The target is an Hpt domain-containing protein from Eubacteriales.

Target sequence: MSLYKFYRAIDGDFEAACRRFYNENMLQKFLIRFLDEPCCAELNDALGRHDRDAAIKAVHTLTGQARSFGFIRLEKKSAALLQALRGNRDEEITELRYEVTAEYIGIVQAIRSLASELGIFM

Starting nanobody, numbered sequentially along the chain: QVQLVQSGGGLVQAGGSLRLSCAASVRIGSRWVVGWYRQAPGKQRELVADILSPRLIDYADSGKGRFTISRDNAKNTVYLQMNRLKPEDTAVYYCHAISYNDPDDQAWGQGTQVTVSS

Structure prediction before any mutation:
Amino acid sequence: MSLYKFYRAIDGDFEAACRRFYNENMLQKFLIRFLDEPCCAELNDALGRHDRDAAIKAVHTLTGQARSFGFIRLEKKSAALLQALRGNRDEEITELRYEVTAEYIGIVQAIRSLASELGIFM
Amino acid sequence: QVQLVQSGGGLVQAGGSLRLSCAASVRIGSRWVVGWYRQAPGKQRELVADILSPRLIDYADSGKGRFTISRDNAKNTVYLQMNRLKPEDTAVYYCHAISYNDPDDQAWGQGTQVTVSS
Repeated sequence: MSLYKFYRAIDGDFEAACRRFYNENMLQKFLIRFLDEPCCAELNDALGRHDRDAAIKAVHTLTGQARSFGFIRLEKKSAALLQALRGNRDEEITELRYEVTAEYIGIVQAIRSLASELGIFM
Repeated sequence: QVQLVQSGGGLVQAGGSLRLSCAASVRIGSRWVVGWYRQAPGKQRELVADILSPRLIDYADSGKGRFTISRDNAKNTVYLQMNRLKPEDTAVYYCHAISYNDPDDQAWGQGTQVTVSS
């Protein structure tokens, strides 16, 4: 129930994520582990100091994680940001940075709610 | 490529205890779920216990209260302590490891027989 509610809240692909991670128990553990992933913070740090290569590396990692977890909107937005970075399209980078960060924050908040419902205190 | 080498197991009378060990060939840390599954003849393989971190442990109902999973990072090894064993615990026990970074790259131990006589 909690995982179903979580994936509905983020408009994600629950069945694909569950197949990817073999069962709900495993997916649940890895979702909570995702809270410790630094790639979104690293992306924003790299963008703030204009380090394009570091930003590409961070967003490439984030895109892969989003794909594995079935975070459909995050995957699309982060993949677009990756292409904009590779193409040096500054206006797109600015817009997509905001969209990626907003989606990521929403996912993190949803995972924290899931963890709270499960009695896991971070 | 992670490789898992199991040890422990064997024949024990009902009420006895066994400790299973699972040593990994590479460093496994907070990005790995390691667990134990078991398979009795004619039955499907079922989860016994798994661990990601001390706060993220699951036990199957069949062993809850009797089995304890633990992890020794210094030895790169995961243990399953099985107490108050019953004949129904008789099965081949398999260690399993799956990585957060690449869940398709998972490994199984070779299996060890646990036989509990009445």

All structures and binding effects described here are predicted by computer, with none measured in the lab.

## Variant 1: D58→T/I98→V

The binder's D58, in CDR2, forms a salt bridge with target K29. Its I98, in CDR3, rests against target Y22, M26 and F30.

With both swaps, predicted binding is much stronger, and this becomes the working design. T58 trades the salt bridge for hydrogen bonds to target N25 and K29, while V98 keeps M26 and F30 but lets go of Y22. Shorter or neutral side chains may fit more comfortably here, though either swap could be responsible.

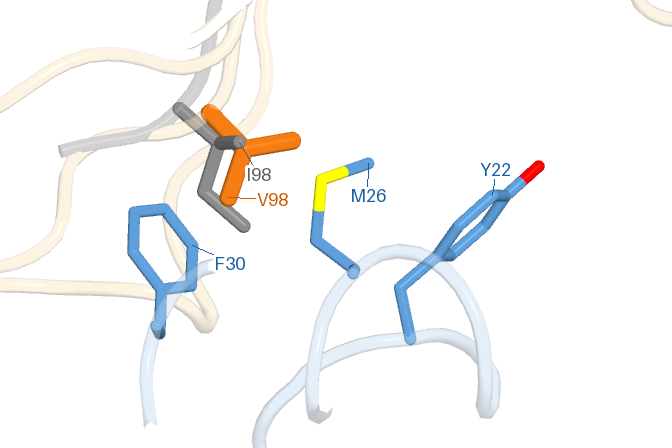
I98→V beside target Y22, M26 and F30, with the old side chain gray, the new one orange and target residues blue. These views use one predicted model apiece and draw its polar contacts as dashes; the discussion ignores those that don't recur across predictions.

## Variant 2: Y100→N/D102→S

In CDR3, Y100 lies against target F30, R33, E37 and F69, while D102 only grazes target R20.

The computed verdict is strongly detrimental, so the working design stands. N100 reaches only F30, and S102 makes no lasting contact. The likely cost is the ring, since a small amide cannot cover the same partly aromatic surface.

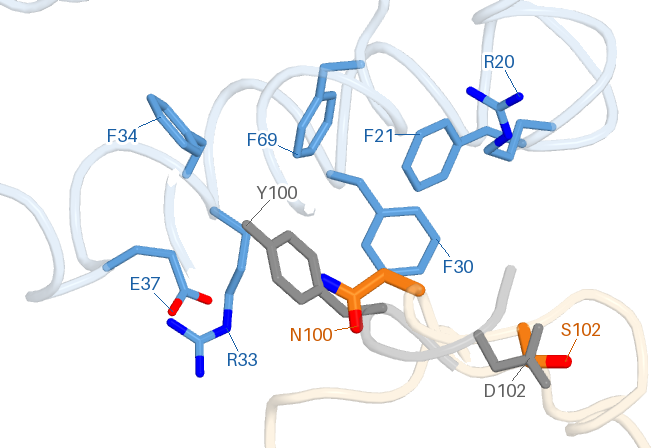
Y100→N/D102→S with target R20, F30, R33, E37 and F69.

## Variant 3: V33→A/L56→I

The binder's V33, in CDR1, touches target M26, K29 and F30. Its L56, in CDR2, meets target I32 and I120.

The prediction flags a large affinity loss, and the pair is dropped. No reliable bound arrangement emerges, so explanations are tentative. Alanine may leave a gap, and isoleucine, which branches nearer the backbone than leucine, may fit poorly.

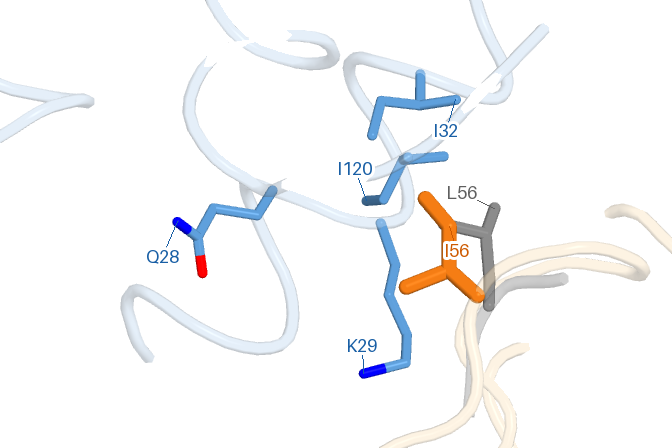
L56→I laid onto the earlier design's pose, near target K29, I32 and I120.

## Variant 4: L52→F/S99→Y

L52, in CDR2, leans on target K29 and R33. S99, in CDR3, just brushes target F30.

The modelled interface binds worse, and neither swap is kept. F52 adds target F30, Y99 still hardly reaches it, and binder N101 picks up target F69. However, binder S30 loses its backbone hydrogen bond to target R33, binder V33 leaves K29, and binder D104 loses its salt bridge to R20. The added bulk may unsettle neighboring contacts.

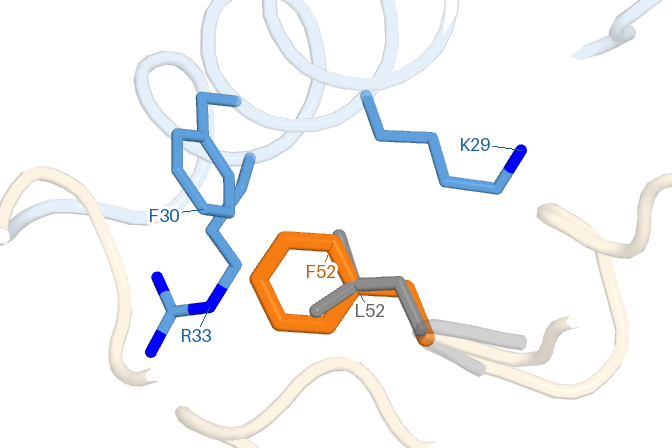
L52→F beside target K29, F30 and R33.

## Variant 5: S99→E/Y100→H

These swaps replace S99, at the edge of target F30, and Y100, which spans target F30, R33, E37 and F69.

The binder's predicted grip loosens sharply, leaving the working design unchanged. The complex cannot be modelled with confidence. Histidine's ring may be too small and polar for this patch, and glutamate may bring an unwelcome charge near F30.

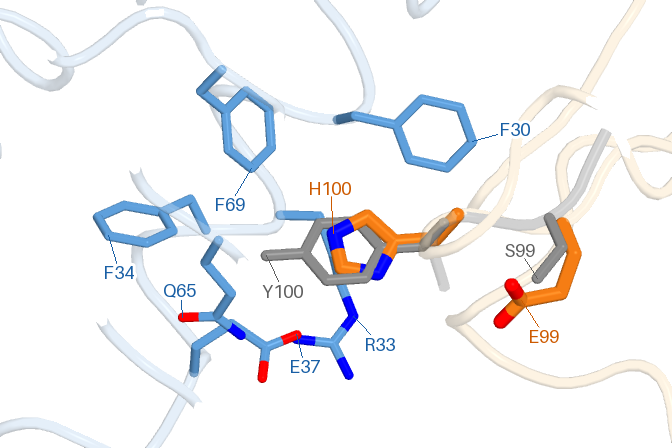
S99→E/Y100→H with target F30, R33, E37 and F69.

## Variant 6: V33→I/Y100→F

The binder's V33 sits on target M26, K29 and F30, and Y100 covers the patch from target F30 to E37 and F69.

Together the swaps boost predicted binding, and both join the working design. I33 keeps valine's partners with an extra carbon, while F100 keeps tyrosine's and adds target F34. Closer hydrophobic packing at either site could explain the gain, and the tyrosine hydroxyl appears dispensable.

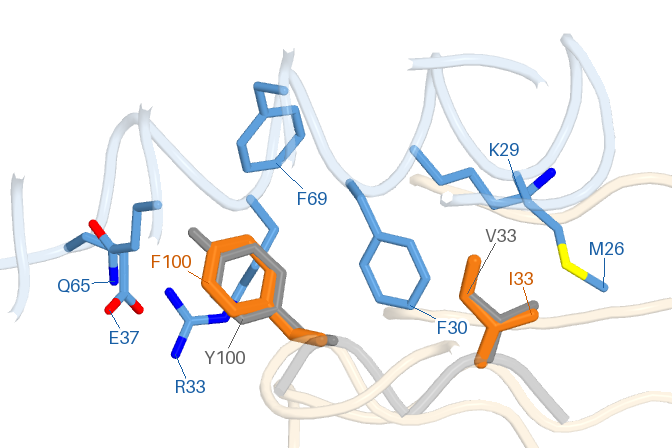
V33→I/Y100→F among target M26, K29, F30, R33, E37 and F69.

## Variant 7: I33→L/P103→Y

I33 contacts target M26, K29 and F30. In CDR3, P103 nestles against target R20 and F21 and has a backbone hydrogen bond with Y22.

Computed binding is weaker than in the working design, which stays. L33 retains the same partners, but Y103 has no stable contact. That points toward the loss of proline, whose rigid ring may hold the loop in shape.

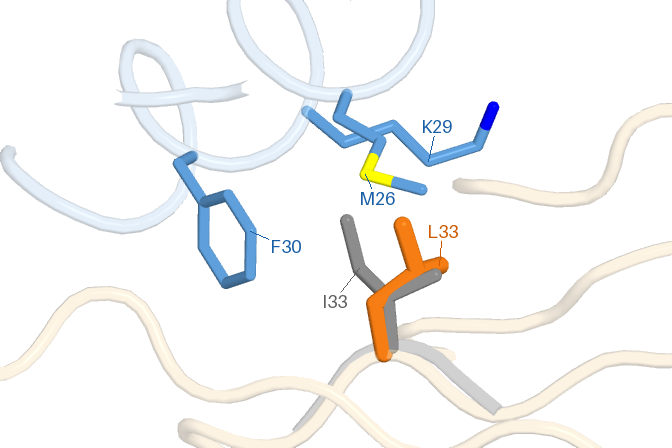
I33→L beside target M26, K29 and F30.

## Variant 8: F100→V/D105→F

F100 packs against target F30, R33, F34, E37 and F69. D105, further along CDR3, has no consistent partner on the target.

The pair is predicted to be highly detrimental and is set aside. With no dependable pose, the cause is uncertain. Valine is hydrophobic but probably too short to replace the ring, and the new F105 could also disturb the loop.

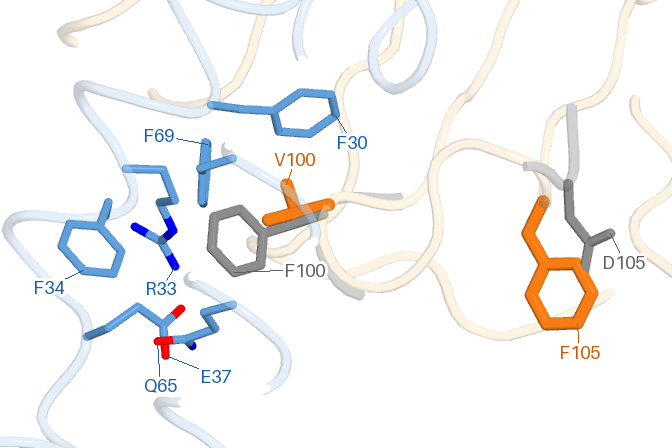
F100→V/D105→F with target F30, R33, F34, E37 and F69.

## Variant 9: I33→K/L56→D

Both original residues are hydrophobic: I33 lies on target M26, K29 and F30, and L56 on target K29, I32 and I120.

A steep affinity loss is expected, so the working design holds. The binder finds no convincing placement. Burying charges against these largely greasy surfaces is probably costly, and K33 might also repel target K29.

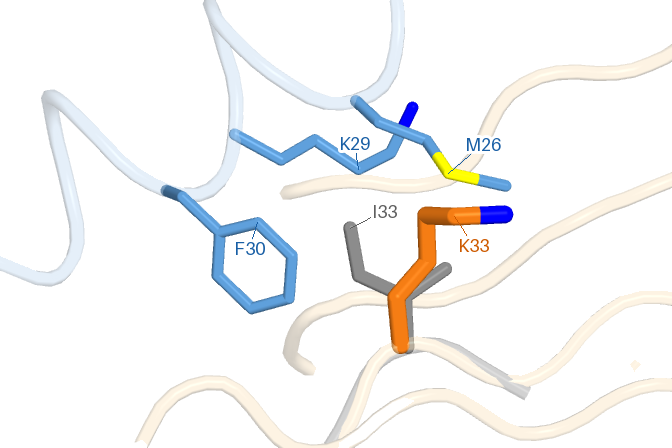
I33→K laid onto the earlier design's pose, beside target M26, K29 and F30.

## Variant 10: L56→W/D104→S

L56 touches target K29, I32 and I120, while D104, in CDR3, pairs with the positive charge of target R20.

The interface is predicted to bind far worse, and both swaps are discarded. W56 keeps leucine's partners and adds target Q28, and binder H96 gains target M26, but S104 loses touch with the target. The missing salt bridge, an awkwardly large tryptophan, or both may outweigh the additions.

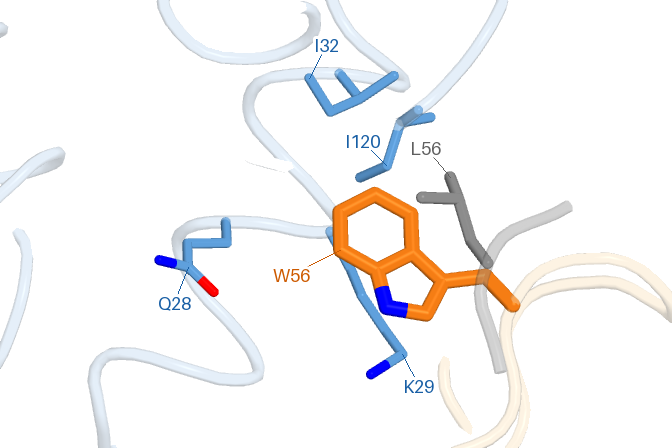
L56→W beside target Q28, K29, I32 and I120.

## Variant 11: D50→M/R55→E

In CDR2, D50 hydrogen-bonds to target N25 and forms a salt bridge with K29. R55 hydrogen-bonds to the backbone of target F121.

The modelled grip becomes much looser, so nothing carries forward. No trustworthy pose is available to inspect. Methionine cannot supply aspartate's charge, and glutamate cannot donate hydrogen bonds as arginine does, so either loss could matter.

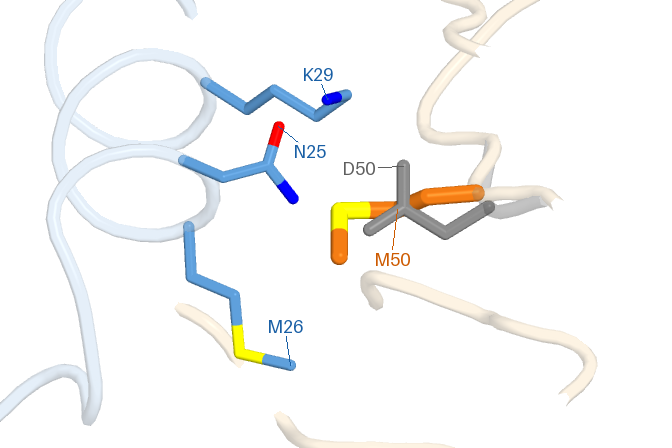
D50→M laid onto the earlier design's pose, near target N25, M26 and K29.

## Variant 12: S30→N/L52→F

S30, in CDR1, has a backbone hydrogen bond with target R33, and L52 rests on target K29 and R33.

These swaps greatly reduce predicted binding and are not adopted. N30 preserves the hydrogen bond, F52 again reaches target F30, and binder D50 now packs against K29. Yet the binder's L56, T58 and V98 lose contacts with target K29, N25 and M26, respectively. As in variant 4, the ring at 52 may disrupt the surrounding fit.

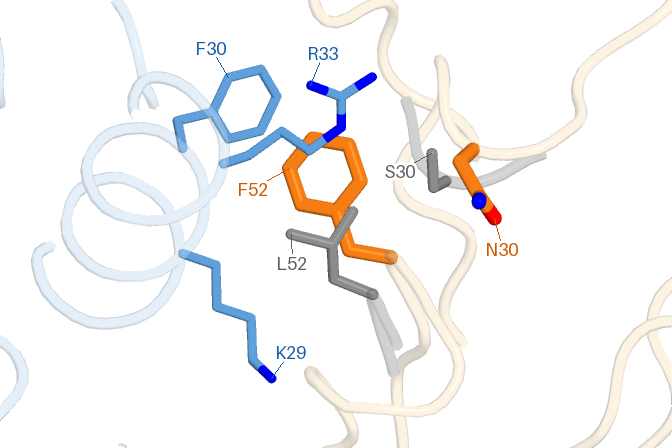
S30→N/L52→F beside target K29, F30 and R33.

## Variant 13: L52→D/D102→L

L52 lies along target K29 and R33, whereas D102 makes only glancing contact with target R20.

Predicted binding is far weaker than in the working design, which remains in place. D52 forms a salt bridge with R33, and L102 finds no steady partner. Binder Y37 and H96 gain target Y22, and binder Q106 bonds to R20's backbone. But binder R55 releases target F121, and L56 leaves K29 and I32, suggesting that the new charge pair cannot make up for a loosened CDR2.

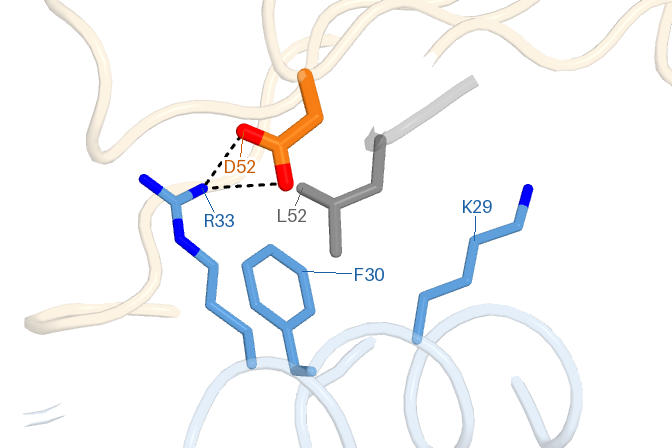
L52→D beside target K29, F30 and R33.

## Variant 14: S30→Y/I33→W

Both swaps are in CDR1, where S30 has its backbone hydrogen bond with target R33, and I33 meets target M26, K29 and F30.

The computed verdict is beneficial, making this the working design. Y30 only skims R33, while W33 keeps M26 and F30 and exchanges K29 for N23. In the binder's framework, Y37 now hydrogen-bonds to target N23 and L47 touches N25, which binder D50 also packs against. Binder T58 loses its hydrogen bond to N25, and V98 leaves F30. Tryptophan plausibly extends the interface toward N23, though its effect cannot be separated from Y30's.

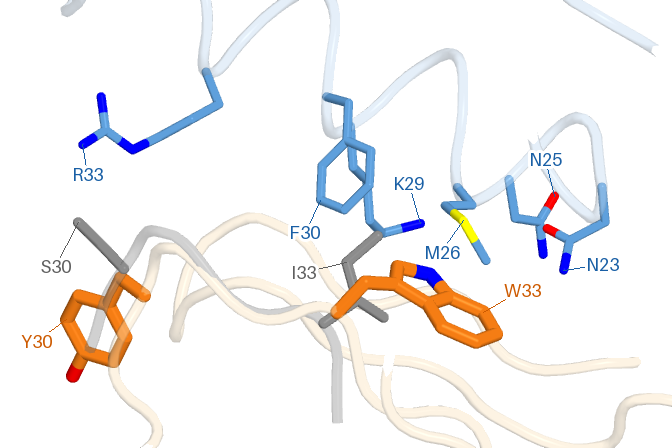
S30→Y/I33→W with target N23, N25, M26, K29, F30 and R33.

## Variant 15: L52→Y/P103→A

L52 now touches target K29, F30 and R33. P103 still sits against target R20 and F21, with its backbone bond to Y22.

The prediction signals a major affinity loss, and the pair is left behind. The binder shifts, and Y52 retains only R33. A103 keeps R20 and F21, but its backbone bonds to target S68 instead of Y22. Binder F100 and W108 gain target Q65 and Y22, respectively, while binder R31 leaves R33 and W33 leaves N23. A bulkier 52 or a more flexible loop could drive the movement.

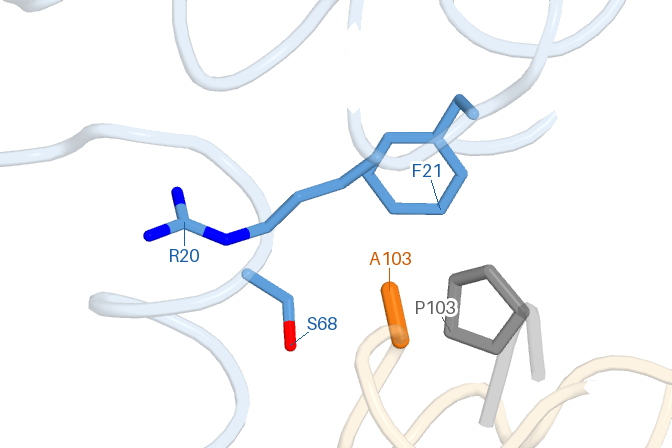
P103→A near target R20, F21 and S68.

## Variant 16: R31→L/L52→R

R31, in CDR1, forms a salt bridge with target E37 and lies against the similarly charged R33. L52 covers target K29, F30 and R33.

The modelled interface binds much worse, so the working design is retained. The binder docks differently, with L31 making no lasting contact and R52 taking over the bridge to E37. Arginine at 52 may be ill suited to the original site, between the target's positive K29 and R33.

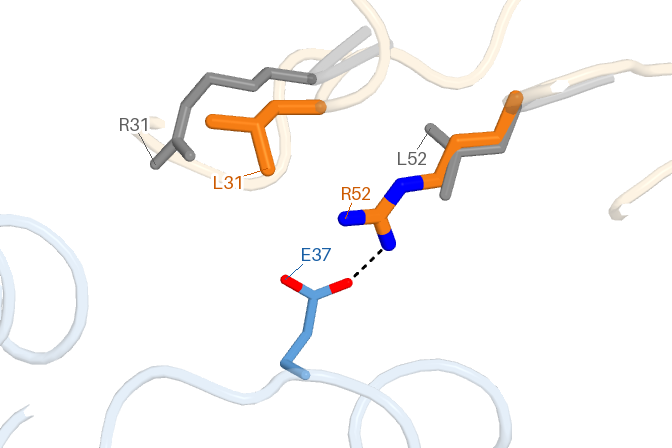
R31→L/L52→R near target E37, with the old binder laid onto the new pose.

## Variant 17: P103→L/Q106→L

In CDR3, P103 contacts target R20, F21 and Y22, and Q106 also rests on Y22.

The predicted grip slackens considerably, and neither swap stays. The leucines keep the local packing, but the backbone bond to Y22 disappears. Further away, the binder's R31, W33 and L47 lose packing against target R33, N23 and N25, respectively. A change in loop shape may be spreading across the interface.

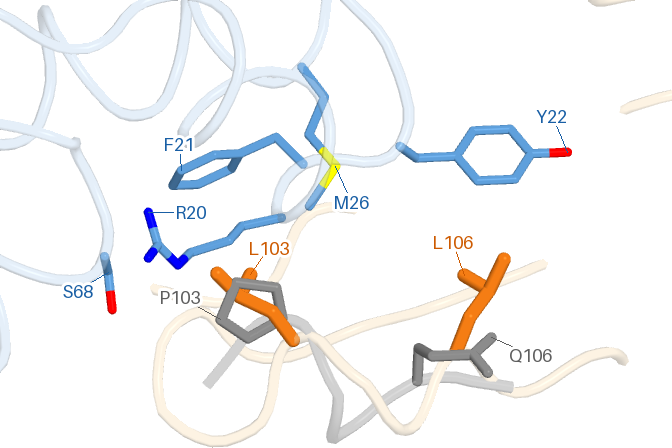
P103→L/Q106→L with target R20, F21 and Y22.

## Variant 18: L52→D/P103→L

L52 sits on target K29, F30 and R33, and P103 holds CDR3 against target R20, F21 and Y22.

The combination sharply reduces predicted binding and is not kept. The pose shifts: D52 again pairs with R33, while L103 keeps F21 and moves onto target F30, S68 and F69. Binder W33 trades target N23 and M26 for K29, and binder R31 loses its packing on R33. Fresh contacts from binder H96 and V98 apparently do not compensate for the rearrangement.

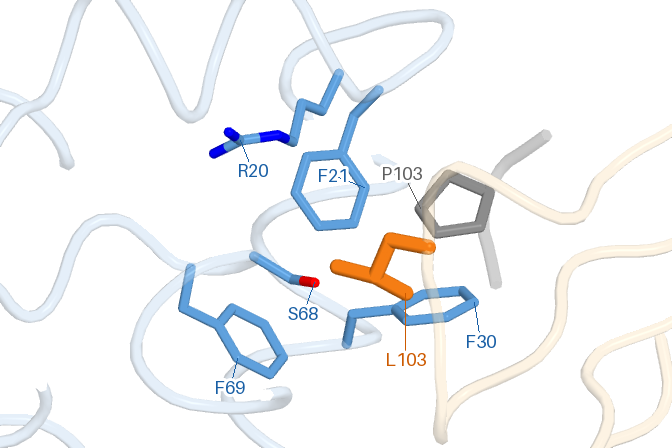
P103→L among target R20, F21, F30, S68 and F69.

## The resulting design

Variant 14 is the best overall, carrying S30→Y/V33→W/D58→T/I98→V/Y100→F relative to the start. It is predicted to bind far better than the starting nanobody, with a confidently modelled interface.

Final sequence: QVQLVQSGGGLVQAGGSLRLSCAASVRIGYRWWVGWYRQAPGKQRELVADILSPRLITYADSGKGRFTISRDNAKNTVYLQMNRLKPEDTAVYYCHAVSFNDPDDQAWGQGTQVTVSS

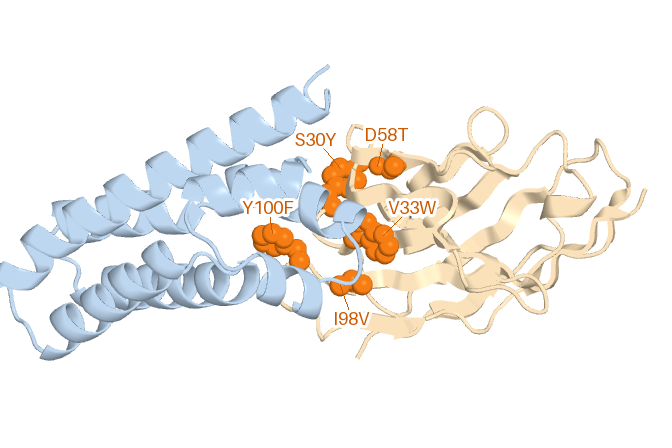
The whole final complex, with the target pale blue, the binder pale orange and side chains that differ from the start as orange spheres.

## What this target wants

Every variant changes two residues, so preferences at single positions are inferences. The predictions favor substantial hydrophobic side chains around target F30. Binder position 100 does best with phenylalanine, spanning target F30, R33, F34, E37 and F69, whereas asparagine, histidine and valine appear only in losing variants. Position 33 accommodates isoleucine or tryptophan against target M26 and F30, with a compact valine at binder position 98 nearby.

They also favor keeping the binder's L52 and L56 along the target helix bearing K29, I32 and R33, and P103 against target R20, F21 and Y22. Every variant replacing one of these three fares worse. Polar support comes from binder D50 and T58 at target N25 and K29, binder R31 at target E37, and binder Y37 at target N23.

The changes to avoid are charges at binder positions 33, 52 and 56, rings at 52, and smaller or more polar residues at 100. In these predictions, an extra contact or salt bridge seldom pays when the rest of the interface has to move to make room for it.